Client: Which surface of the target does this nanobody cover?

Consultant: A largely hydrophobic patch of strands, with neighbouring loops and helices, on a bacterial lasso peptide biosynthesis B2 protein. All structures and binding effects here are computed, not measured.

Client: Here is the target: MDNAMDAPTTPLPMTTKLRIAARVWLSFLRVVLRDPREPLPQFVARLGRVAPQRTERIAPIRLKGAVLRILRLGPWRPTCLANALVLYRLLHEQGDPAELVIGLPLAARDHQAHAWVELDGQDLGPFPGRQHSALARFS

And the starting nanobody: QVQLQESGGGLVQAGGSLRLSCKASGITGSFDAMTWYRQAPGKERELVALITSDGDTKTVDSVKGRFTISRDNVQNTVYLEMNNLKPEDTAVYYCNALDFNIFESYWGQGTQVTVSS

The two are predicted to dock like this:
């Protein structure tokens, strides 16, 4: 249940939704076409060096929802890292100085590093890191 | 292929000390983070301590002040110094290493630590 029904006074115009979708897919292409020889911290820094867009700023929680919905439409299942990097880029495009956080699970059965985005100390996910111990933050 | 080899486990009396080692091989550099987990019988594998390539460390509260994690970047080896051991520290201890560039982690086979009362 991730409709915009919990904010009925601020539905996004169709043109804004289409622009967000284009930005999500373009950012996703940047992530999947990343040169694997480039260290992740350098890639994250480069991904965040973008001139702020002149369009109206969108609440970060709404961008989070959009990233999750739009990336789910493709025929693949993007990793937590890919989802986080796309959200990170979109936030930086609107001048929000987000950080990418990598953490390890506090308790593990089969497990694995996790990545999420923080802005002003708030965990924006898109897949939250609350069951993880933060290792590193990049921006 | 990356391999992690743990050593240093064994049987020790309560109040005793052990030093665990985890040597990584099959890589072209050092890992961004190396971590010790432990799994007691019937429990989930839980984080114990971690160390980053910059030398920053974190330990869980239950072992704080008793366990110290360190690393040798030249030998790609991480150590866990365990002091004042208690029977509740009895577990299989696993090493984990994380490579940020490919966002992959690797596990060792585990080493048994048994603390008798």

Numbering is sequential along each chain, with no antibody scheme. The first round swaps D56R in CDR2, and L98F and F100L in CDR3. What is the binding consequence?

Consultant: Originally, D56 has no steady contact, L98 touches target A113, and F100 meets target L40, I102, A136 and F138. Predicted binding is greatly enhanced, making this the incumbent. F98 spans target I102, L104, A113 and L135, L100 meets target P41, I102 and F138, and R56 hydrogen-bonds to target L135's backbone. The ring at 98 probably fills a hydrophobic hollow, though the swaps share the credit.

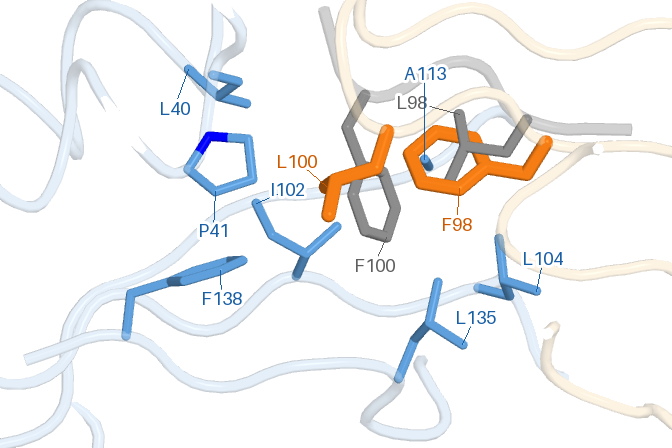
F100L and L98F near target I102, L104 and F138, with old side chains gray, new ones orange and target residues blue. In every panel, a dashed line is a polar contact in that particular model; the discussion ignores those that don't recur across predictions.

Client: Is A33Y and T35D in CDR1, plus F98W, stronger or weaker than the incumbent?

Consultant: A33 rests on target L135, T35 grazes target L104, and F98 contacts both. Much weaker, by prediction. No reliable pose emerges, so crowding by the larger rings is only a guess.

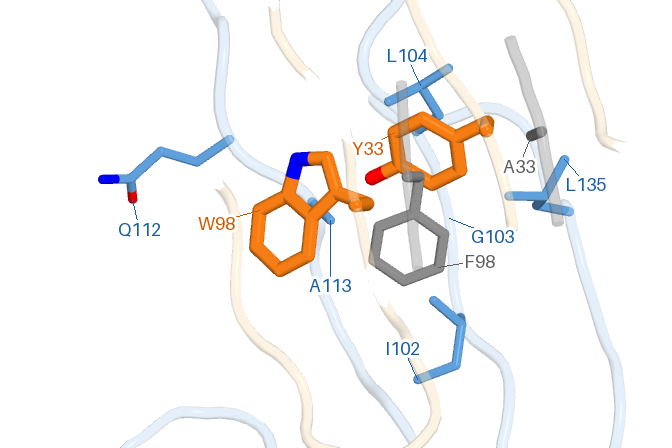
F98W and A33Y near target I102, L104 and L135.

Client: Does F103L in CDR3 make a worse binder?

Consultant: F103 nestles among target L81, I102, A113, H114 and A115. Yes, it is predicted to bind far worse. Leucine retains only target L81 and I102, apparently lacking the reach to cover this pocket.

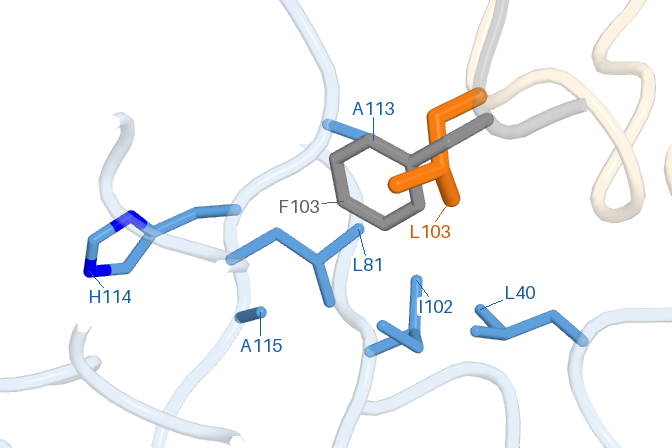
F103L near target L81, I102 and H114.

Client: What does F98Y do to binding?

Consultant: F98 lies against target I102, L104, A113 and L135. Modelled binding is sharply reduced. Tyrosine loses target I102 and L135, suggesting that its polar hydroxyl fits poorly in this greasy hollow.

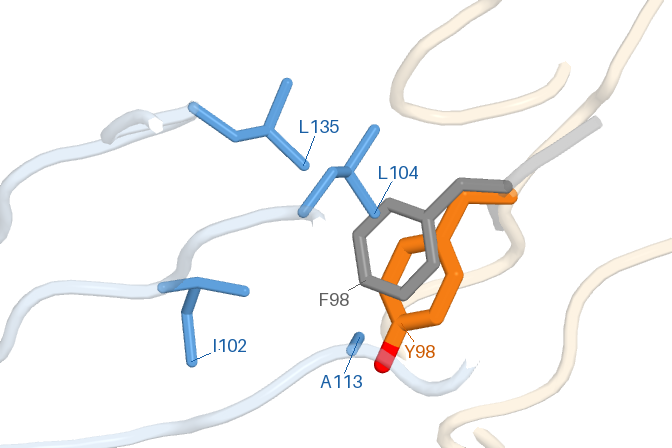
F98Y near target I102, L104, A113 and L135.

Client: Is S105M in CDR3 stronger or weaker?

Consultant: S105 only brushes target A113. Stronger, by prediction, and it becomes the incumbent. Methionine reaches target P105, Q112 and A113, its long, flexible side chain probably covering surface that serine leaves exposed.

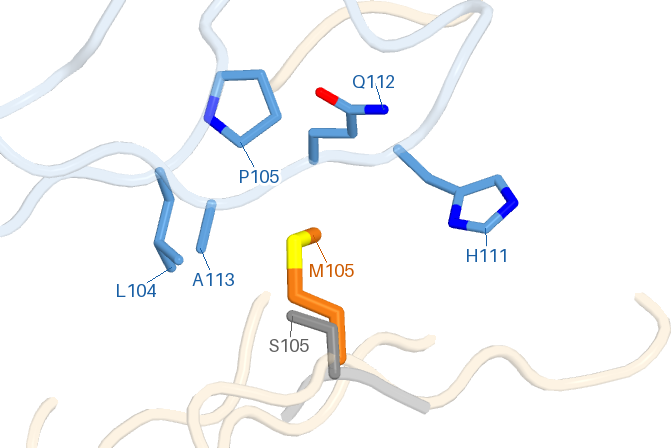
S105M near target P105, Q112 and A113.

Client: Is binding worse after D32S, A33P and F98Y?

Consultant: D32 skims target L135, A33 rests on it, and F98 occupies its hollow. Yes, computed binding is far worse. There is no dependable pose to interpret, but F98Y is a suspect, since it also hurts alone.

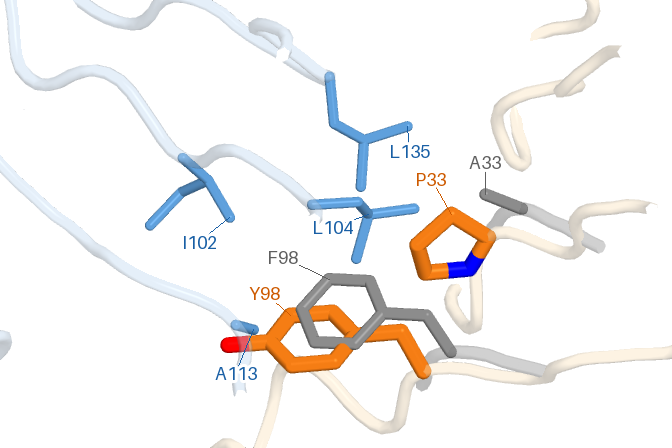
F98Y and A33P near target L104 and L135.

Client: Summarise the effect of S30P, L100M and F103W.

Consultant: S30, in CDR1, has no steady contact, L100 touches target L40, P41, I102 and F138, and F103 fills the pocket beside target L81. Predicted binding is enhanced, and all three carry forward. P30 stays off the target, and M100 keeps leucine's partners. W103 adds target L40 and a hydrogen bond to target A113's backbone, which phenylalanine's ring cannot donate. That may help, but no swap is isolated.

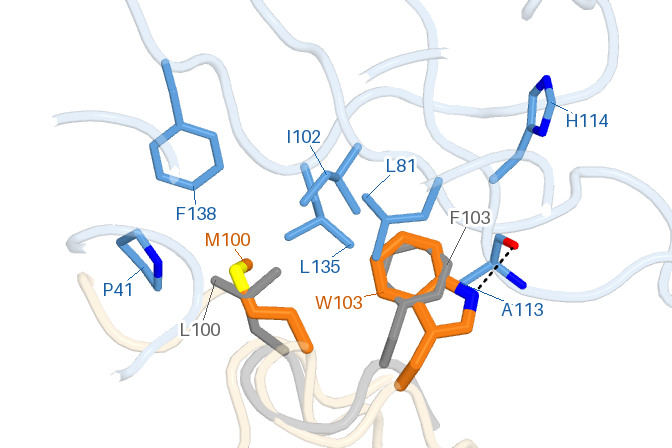
F103W and L100M near target P41, L81, A113 and F138.

Client: Stronger or weaker with A33G, T35R and M100F?

Consultant: A33 grazes target L104 and L135, T35 grazes target L104, and M100 covers target L40, P41, I102 and F138. Much weaker, as modelled. R35 presses on target L104, while F100 trades target L40 for A136. Elsewhere, binder L47 and K58 lose their hydrogen bonds to the target backbone, so the added bulk may shift the nanobody.

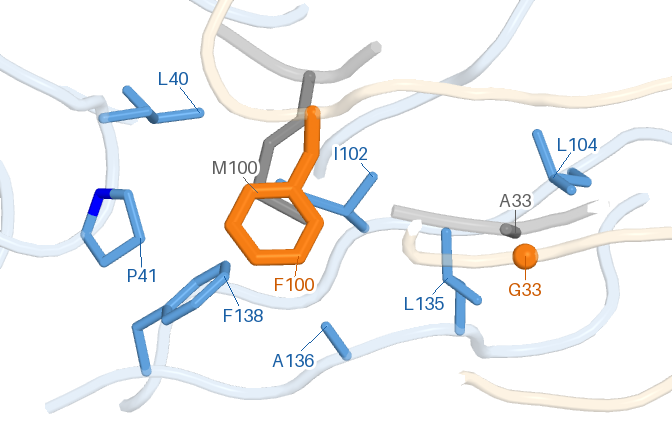
M100F and A33G near target L40, L135 and F138.

Client: Is the binder worse with T52L, R56K and F98L?

Consultant: T52, in CDR2, brushes target L135, R56 bonds to that residue's backbone, and F98 lies against it in the hollow. Yes, far worse binding is expected. L52 settles on target L135, but K56 loses the bond and L98 reaches only target A113. Those losses probably outweigh the gain.

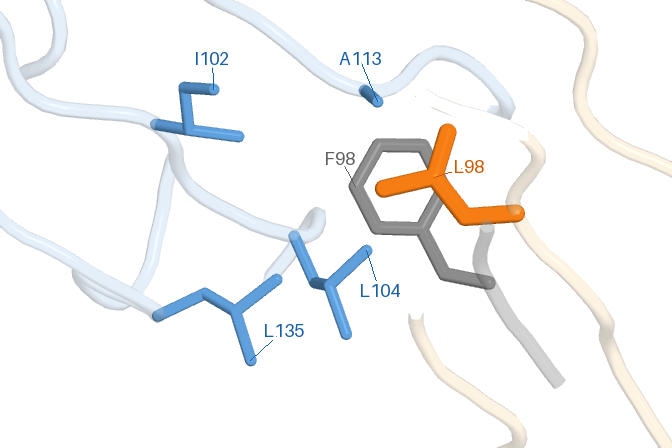
F98L near target I102, L104, A113 and L135.

Client: What follows from F98L, W103F and M105R?

Consultant: F98 and W103 both contact target I102 and A113, while M105 covers target P105, Q112 and A113. Predicted binding is greatly reduced. Without a trustworthy pose, contacts cannot explain it, although shrinking two packed side chains while adding a charge is plausibly costly.

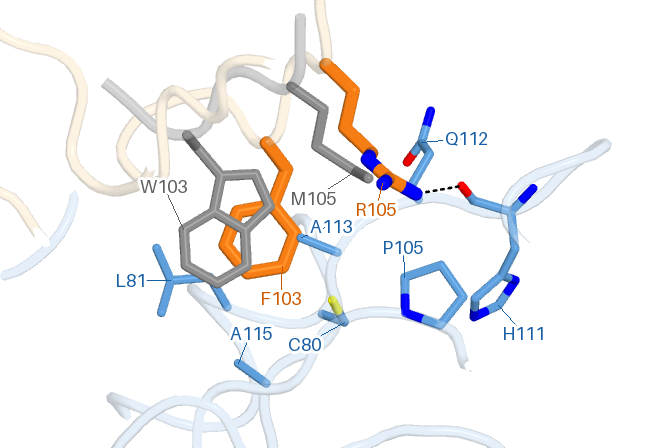
W103F and M105R near target L81, P105 and A113.

Client: Is S53K, W103F and E104R stronger or weaker?

Consultant: S53 and E104 have no steady partners, while W103 fills its pocket and bonds to target A113. Neither: it is predicted to be about on par, and the incumbent stays. K53 and R104 remain unengaged. F103 loses that bond and target L40 but keeps the other pocket contacts, so either ring seems adequate.

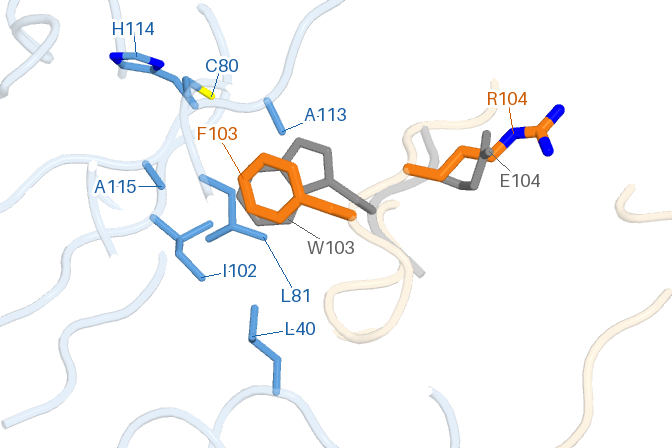
W103F and E104R, with target L40, L81 and A113.

Client: Do D54E, I102V and W103F make it worse?

Consultant: Binder D54 and I102 make no lasting contact, and W103 sits between target L81 and A113. No, computed binding is about the same, and the incumbent holds. E54 and V102 gain no partners, and F103 again covers most of the pocket, suggesting tryptophan's hydrogen bond is dispensable.

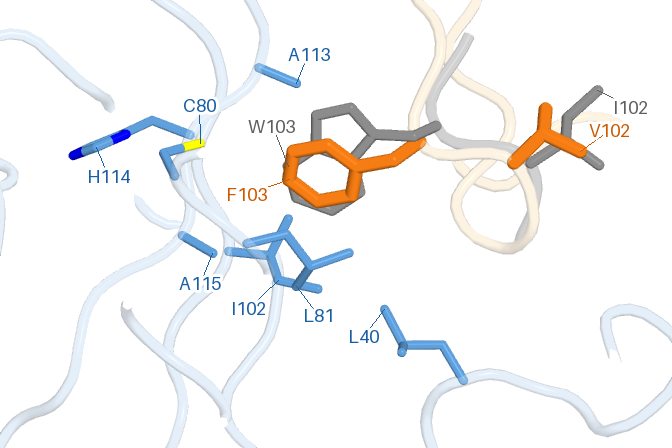
W103F and binder I102V, with target L81, A113 and H114.

Client: What is the consequence of E104R alone?

Consultant: E104 has no regular target partner. Predicted binding is essentially unaltered, so the swap is not kept. Arginine finds no partner either, which probably explains why reversing the charge matters little.

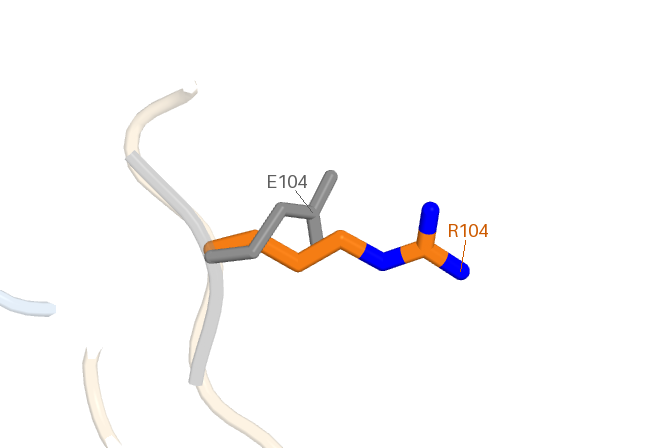
E104R, with no target residue close enough to draw.

Client: And binder I102T, stronger or weaker?

Consultant: This isoleucine makes no steady target contact. Neither: it is modelled as roughly level with the incumbent, which stays. Threonine is likewise unengaged, so some polarity seems tolerable here.

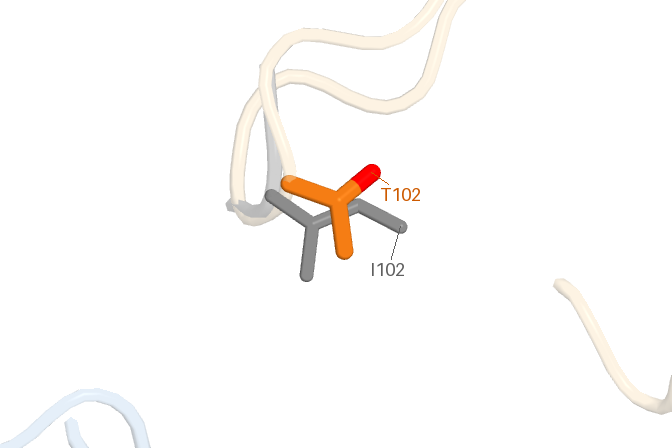
Binder I102T, with no target residue close enough to draw.

Client: Is it worse after R56Y, F98V and N101D?

Consultant: R56 bonds to target L135's backbone, F98 fills its hollow, and N101 touches target P39 and bonds to target L40's backbone. Yes, predicted binding is far worse. The pose is too uncertain to read, but valine may underfill the hollow, and aspartate lacks asparagine's hydrogen-bond donor.

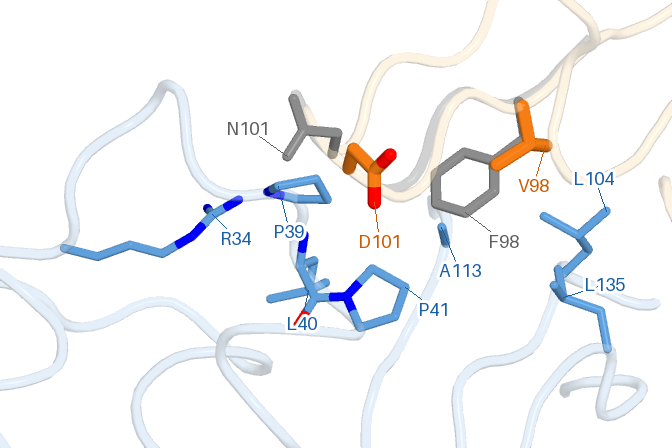
F98V and N101D laid onto the incumbent's pose, near target P39, L40 and L104.

Client: Which design is best overall?

Consultant: The incumbent from round seven, predicted to bind far better than the start. It carries S30P, D56R, L98F, F100M, F103W and S105M: QVQLQESGGGLVQAGGSLRLSCKASGITGPFDAMTWYRQAPGKERELVALITSDGRTKTVDSVKGRFTISRDNVQNTVYLEMNNLKPEDTAVYYCNAFDMNIWEMYWGQGTQVTVSS

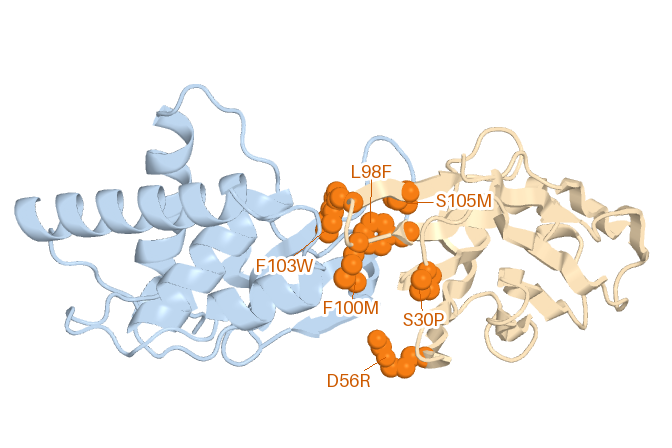
The final complex, target pale blue and binder pale orange, with side chains that differ from the start as orange spheres.

Client: What does this target want from a binder?

Consultant: The predictions favor hydrophobic packing from CDR3: phenylalanine at 98, tryptophan or phenylalanine at 103, methionine at 105, and methionine or leucine at 100. Around that core, binder Y37, R45, L47, R56, K58 and N101 hydrogen-bond to the target backbone, and binder E44 forms a salt bridge with target R109. Binder positions 102 and 104 tolerate the swaps tried.

They disfavor tyrosine at 98 and leucine at 103. Other replacements for F98, and changes at binder 33 and 35, also look risky, though that evidence comes only from combined swaps.